A phenylalanine on a loop, flanked by strands bearing hydrophobic and charged side chains, marks this site on an S1 motif domain-containing protein from Planctomycetota. The binder is a nanobody. Every structure here is a computational estimate, as is every gain, loss or neutral effect; none is measured.

Target sequence: MIKGIQEQTGTTIEVEEDGTIYISCLGGDGHLRAREIIESITQPPEVGRIYEQAKVVSVKDFGVFVEIVPGVEGLCHISELSEGYVKNVEDVCKMGDLISVKLILIDDQGRLKLSRKAALIETKKKQKPEEK

Starting nanobody: DVQLQESGGGSVQAGGSLTLSCTASGLGYYNNLMGWYRQAPGKERELIATIDSTGTTYYKDSVQGRFIITRDNTGDNTKSTVTLQMNRLKPEDTAVYYCNTFDIYLRRETWGQGTRVTVSS

In silico complex, binder last:
Amino acid sequence: MIKGIQEQTGTTIEVEEDGTIYISCLGGDGHLRAREIIESITQPPEVGRIYEQAKVVSVKDFGVFVEIVPGVEGLCHISELSEGYVKNVEDVCKMGDLISVKLILIDDQGRLKLSRKAALIETKKKQKPEEK
Amino acid sequence: DVQLQESGGGSVQAGGSLTLSCTASGLGYYNNLMGWYRQAPGKERELIATIDSTGTTYYKDSVQGRFIITRDNTGDNTKSTVTLQMNRLKPEDTAVYYCNTFDIYLRRETWGQGTRVTVSS
Repeated sequence: MIKGIQEQTGTTIEVEEDGTIYISCLGGDGHLRAREIIESITQPPEVGRIYEQAKVVSVKDFGVFVEIVPGVEGLCHISELSEGYVKNVEDVCKMGDLISVKLILIDDQGRLKLSRKAALIETKKKQKPEEK
Repeated sequence: DVQLQESGGGSVQAGGSLTLSCTASGLGYYNNLMGWYRQAPGKERELIATIDSTGTTYYKDSVQGRFIITRDNTGDNTKSTVTLQMNRLKPEDTAVYYCNTFDIYLRRETWGQGTRVTVSS
């Protein structure tokens, strides 16, 4: 697996005994792509995690299915698409769009419930400077 | 396969109330979205309310505050009954109302046959 990623991205990947992963390349940004692939296979879905640039892979009247990492999809319900009222899913999201979603629930059957609304709120909160 | 049994349609004067019921059986355990769509004469079918297995709801703005969707899951989660309480009905609510279920895991959608609601001015 690591060897395949190195070939696909033009990078060198080293794994230390403590699990630290070093990614390097001679030029370009192949290390960013390699990092994304490694993260997708080494970090299981986690409630509370925000997935940026997640791809909309199906559009329905009640919401969108979103691929958060390769091979892993969840539903973002129409009630979770925006901070305000959403009249039609197509007004906010289209097939192929890249959106930020927060994983808010994994049910007993392993189904992923996603929220774009929660991701937007959390992103706005992080962008505000905060004094101690 | 999922089977849907709808009931509760009819005619009512403006300002009146009706209750629609939909019982789904043969569900793939649970975590199905259930909801109501309607199709008014000469218009496309539109989603008006949904409820998931945890009770989270969505309402289209045109029915918010007047319609109440509730869900009762029986026993082993292979049957669910969804109720749409429609209050303060208006002539523009006249439509065929369809119950819908979507199995999120299997990505399967099942439609009811439709229930006519007529609201007279």

Numbering runs sequentially along each chain and follows no antibody scheme. Each mutant makes one change to the incumbent, the best nanobody so far.

## Mutant 1: position 58

In CDR2, Y58 rests against target I78, S79 and Y85 and hydrogen-bonds to the backbone of target V86. What does Y to S at position 58 do?

Prediction: The mutant is a far poorer predicted binder and is dropped. No reliable pose emerges, probably because serine is too short to replace the ring and its hydroxyl.

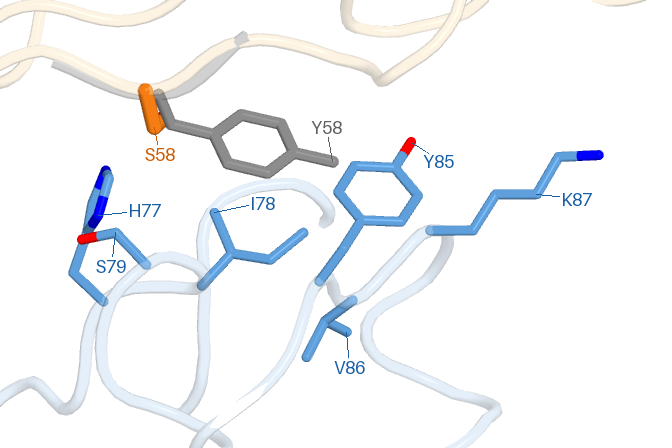
Y to S at position 58, overlaid on the incumbent's pose, with the old side chain gray, the new orange, and target I78, S79, Y85 and V86 blue. The close-ups each come from a single predicted structure, whose polar contacts are dashed; some don't hold up in repeat predictions, and the text doesn't count them.

## Mutant 2: position 56

T56, also in CDR2, only grazes target S79 and K113. How does T to K at position 56 fare?

Prediction: It is expected to reduce affinity sharply, so the incumbent stays. The complex cannot be modelled with confidence. Lysine's length, and perhaps its charge, may be unwelcome beside target K113.

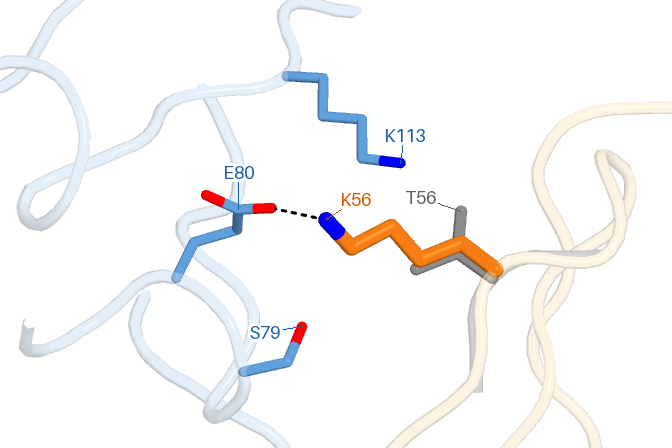
T to K at position 56, near target S79, E80 and K113.

## Mutant 3: position 102

F102 in CDR3 lies against target K60, F62 and F65. What follows from F to S at position 102?

Prediction: The mutant is predicted to bind more weakly, and F102 stays. Its placement is uncertain, but a small polar group presumably cannot cover the two target rings.

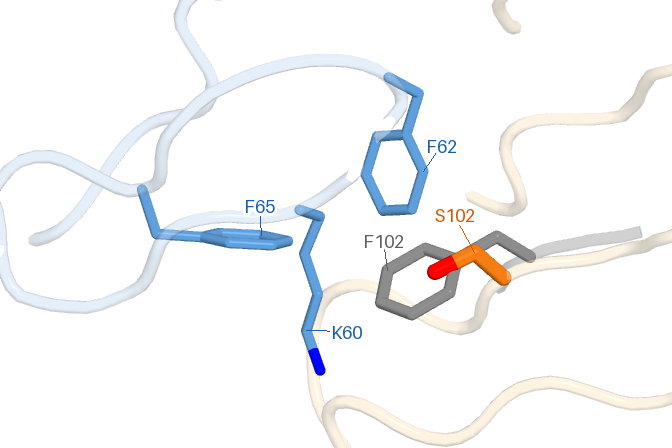
F to S at position 102, with target K60, F62 and F65.

## Mutant 4: position 56

Binder T56 makes only glancing contact with target S79 and K113. What about T to S at position 56?

Prediction: This is a better predicted binder and becomes the incumbent. S56 hydrogen-bonds to target K113, while binder T50 trades its hydrogen bond to target H77 for packing. Losing the methyl may free the hydroxyl to face the lysine.

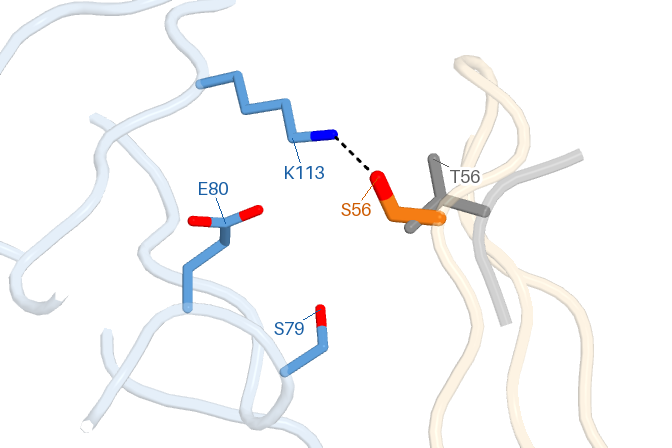
T to S at position 56, beside target S79, E80 and K113.

## Mutant 5: position 107

R107 in CDR3 leans on target F65 and forms a salt bridge with target E73. How does R to L at position 107 compare?

Prediction: The change is predicted to be severely damaging and is discarded. No dependable pose results. Leucine is hydrophobic and cannot pair with glutamate, which suggests that the salt bridge matters.

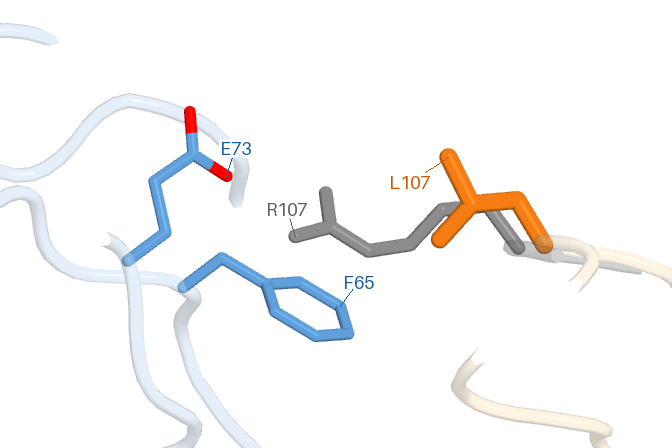
R to L at position 107, overlaid on the incumbent's pose, with target F65 and E73.

## Mutant 6: position 109

E109 in CDR3 has no lasting contact with the target. What does E to V at position 109 do?

Prediction: It is expected to reduce affinity, so E109 remains. Valine makes no steady contact either, and binder Y58 gains a hydrogen bond to target Y85. These contacts do not explain the decline.

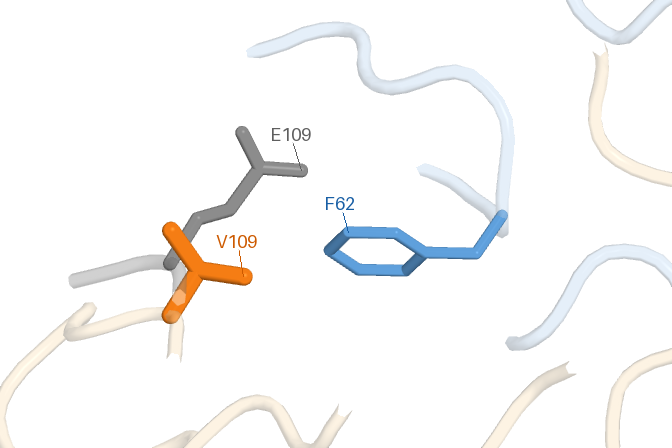
E to V at position 109, with target F62.

## Mutant 7: position 32

N32 in CDR1 just brushes target R111. What comes of N to L at position 32?

Prediction: The change is predicted to be advantageous and is carried forward. L32 has no persistent target contact, but binder T50 regains its hydrogen bond to target H77, and binder L33 loses contact with target L75. The benefit may be indirect, through the loop's shape.

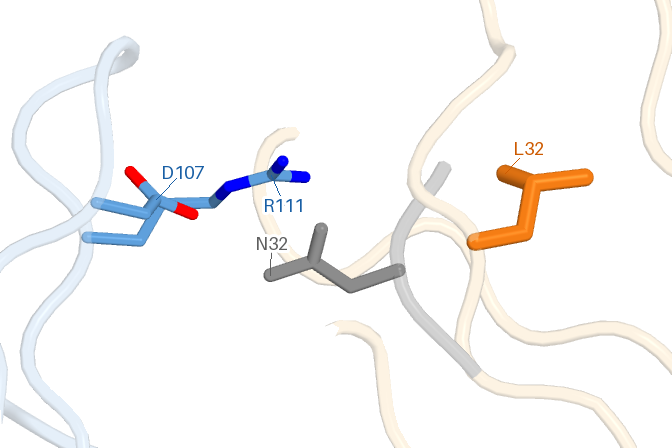
N to L at position 32, near target D107 and R111.

## Mutant 8: position 30

In the incumbent, Y30 of CDR1 hydrogen-bonds to target Q109. How does Y to F at position 30 fare?

Prediction: It is predicted to be tolerated, with no clear gain, so Y30 stays. Phenylalanine holds no steady contact, suggesting that the hydrogen bond contributes little.

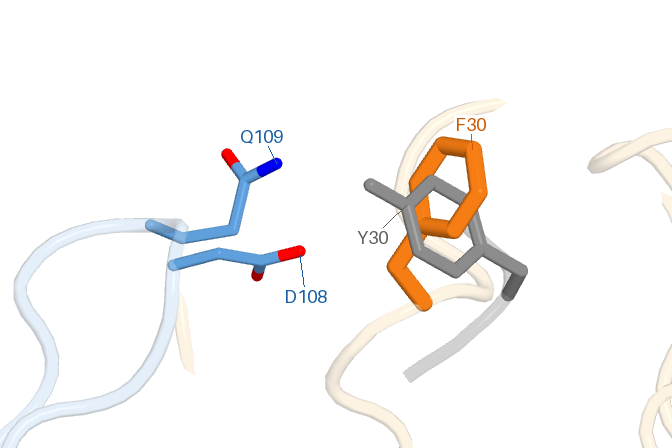
Y to F at position 30, near target D108 and Q109.

## Mutant 9: position 58

Binder Y58 now touches target I78 and hydrogen-bonds to the backbone of target V86 and K87. What happens with Y to F at position 58?

Prediction: The result is a poorer predicted binder and is set aside. F58 sits against target I78 and Y85. Binder K60 loses its hydrogen bond to the target K87 backbone, while binder N31 gains one to target D107. The missing hydroxyl probably helped secure the target loop.

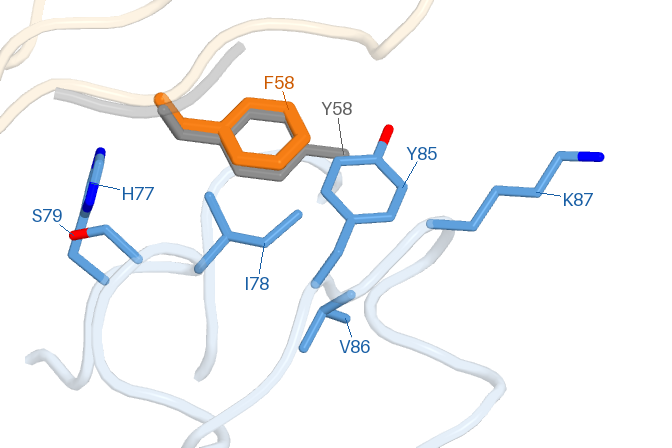
Y to F at position 58, with target I78, Y85, V86 and K87.

## Mutant 10: position 59

Y59 in CDR2 scarcely reaches target Y85. What is the effect of Y to L at position 59?

Prediction: Expected affinity is about unchanged, and the incumbent stays. Leucine skims the same residue, so the ring appears dispensable.

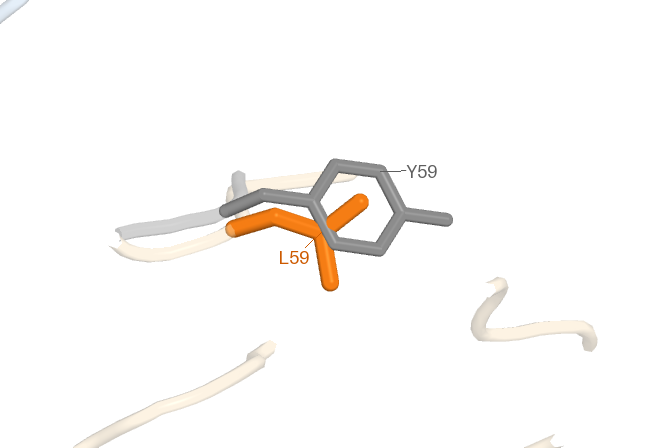
Y to L at position 59, with no target residue near enough to draw.

## Mutant 11: position 52

D52 in CDR2 sits against target H77 and forms a salt bridge with target K113. What does D to N at position 52 do?

Prediction: The mutant is predicted to bind much more weakly and is dropped. It has no trustworthy pose. Asparagine is similar in size but neutral, which points to the lost charge.

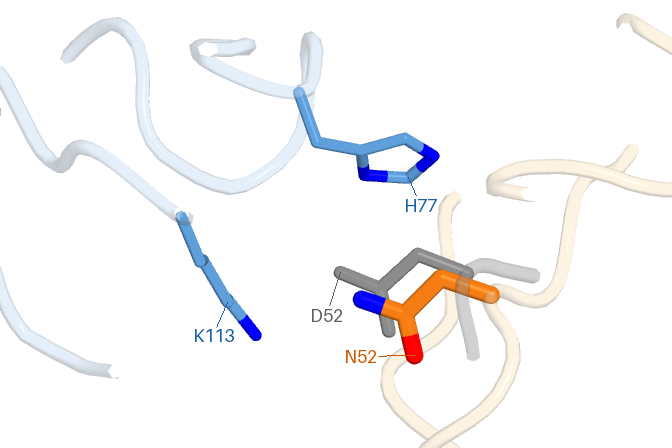
D to N at position 52, overlaid on the incumbent's pose, with target H77 and K113.

## Mutant 12: position 56

Binder S56 hydrogen-bonds to target K113. How does S to M at position 56 compare?

Prediction: It is expected to reduce affinity greatly, so S56 remains. Methionine touches target E80 and K113 without the hydrogen bond. Binder T50 and D52 stop packing against target H77, and binder Y58 loses its bond to the target K87 backbone. A long side chain seems to unsettle its neighbours.

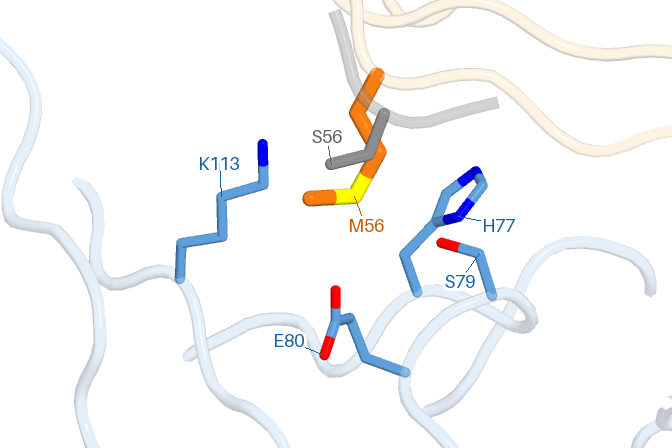
S to M at position 56, with target H77, E80 and K113.

## Mutant 13: position 58

Binder Y58 contacts target I78 and bonds to the backbone of target V86 and K87. What follows from Y to E at position 58?

Prediction: This is predicted to be highly damaging, and tyrosine stays. The mutant cannot be placed reliably. Glutamate likely fails because it offers neither a ring nor a hydrogen-bond donor in its side chain.

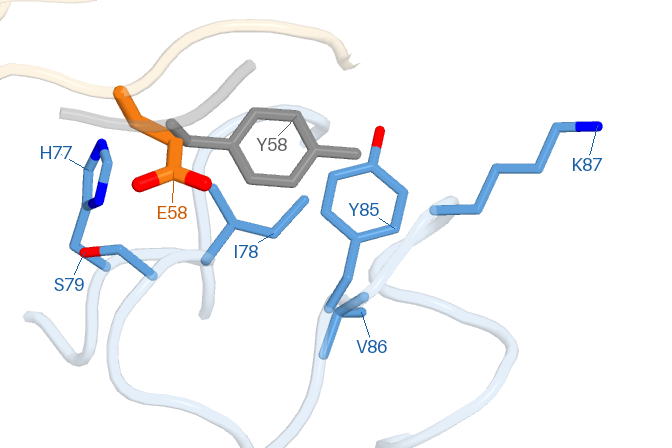
Y to E at position 58, with target I78, Y85, V86 and K87.

## Mutant 14: position 52

Binder D52 pairs with target K113 and touches target H77. What about D to F at position 52?

Prediction: A much poorer predicted binder results, leaving the incumbent in place. No convincing pose is found. As with asparagine, the lost charge is the likely cause, and bulk may add to it.

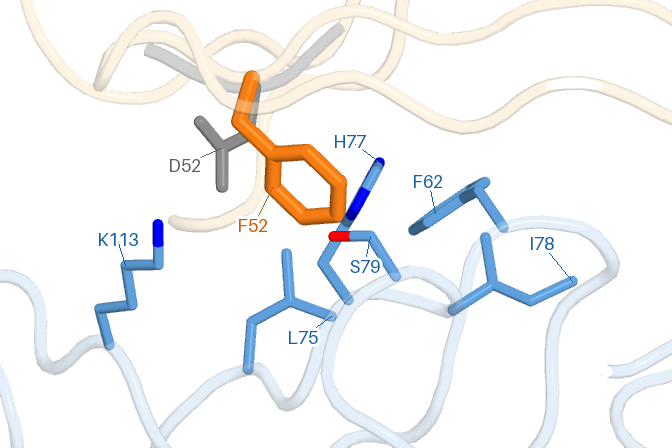
D to F at position 52, overlaid on the incumbent's pose, with target L75, H77 and K113.

## Mutant 15: position 33

L33 in CDR1 rests on target F62 and H77. How does L to V at position 33 fare?

Prediction: It is expected to enhance affinity, and the mutant becomes the incumbent. V33 keeps only the contact with target F62. A shorter side chain may ease crowding near target H77, though the contacts alone do not show this.

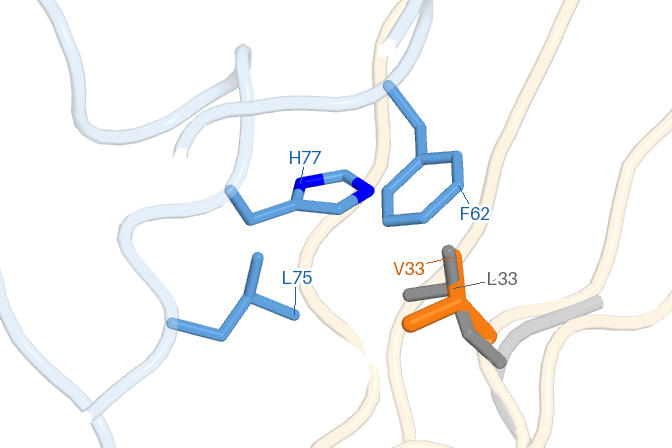
L to V at position 33, with target F62, L75 and H77.

## Mutant 16: position 32

Binder L32 has no stable target contact. What comes of L to Y at position 32?

Prediction: The mutant is predicted to bind about as tightly, so L32 stays. Y32 lies against target F65, L75 and R111 and hydrogen-bonds to the backbone of target L75 and L112, while binder T50 gains contact with target F62. Why these additions bring no clear benefit is not apparent.

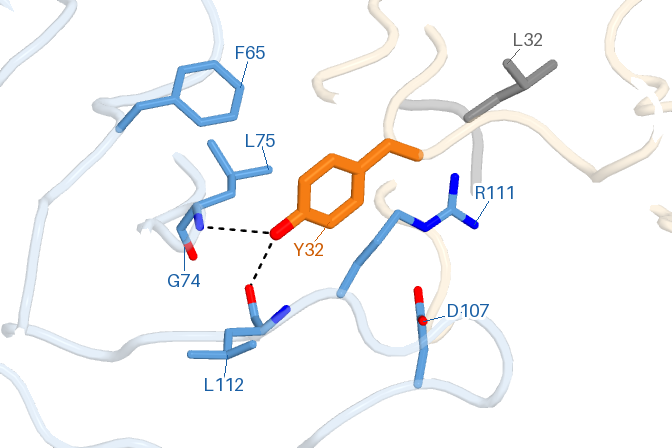
L to Y at position 32, with target F65, L75, R111 and L112.

## What the target wants

The best design is mutant 15, a far better predicted binder than the start. It carries T to S at position 56, N to L at position 32 and L to V at position 33.

Final nanobody: DVQLQESGGGSVQAGGSLTLSCTASGLGYYNLVMGWYRQAPGKERELIATIDSTGSTYYKDSVQGRFIITRDNTGDNTKSTVTLQMNRLKPEDTAVYYCNTFDIYLRRETWGQGTRVTVSS

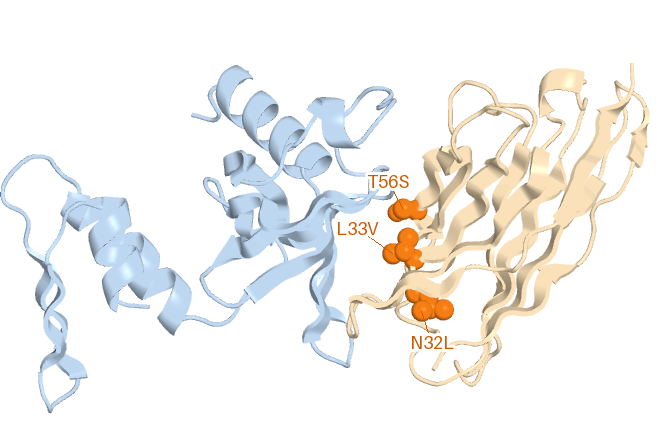
The whole final complex, with the target pale blue, the binder pale orange and the side chains that differ from the start as orange spheres.

In CDR2, the predictions favor precise polar partners. Target K113 is met by a negative charge at binder position 52, a small hydroxyl side chain at 56 and a hydrogen bond from binder T54. Position 58 favors tyrosine, with its ring on target I78 and Y85 and hydrogen bonds to the backbone of target V86 and K87.

Around target F62 and F65, the predictions favor an aromatic ring at binder position 102, valine over leucine at 33, and an arginine at 107 that also reaches target E73. Binder I104 and Y105 and framework residues Y37, L47, K60 and D61 add modelled contacts, but no mutant tests them. Leucine and tyrosine do similarly well at binder position 32, and positions 30 and 59 each tolerate the one change tried.

The predictions disfavor removing the binder's charge at 52 or 107, placing a long side chain at 56, giving up the ring at 58 or 102 or the hydroxyl at 58, and putting valine at 109. More contacts do not by themselves make a better predicted binder.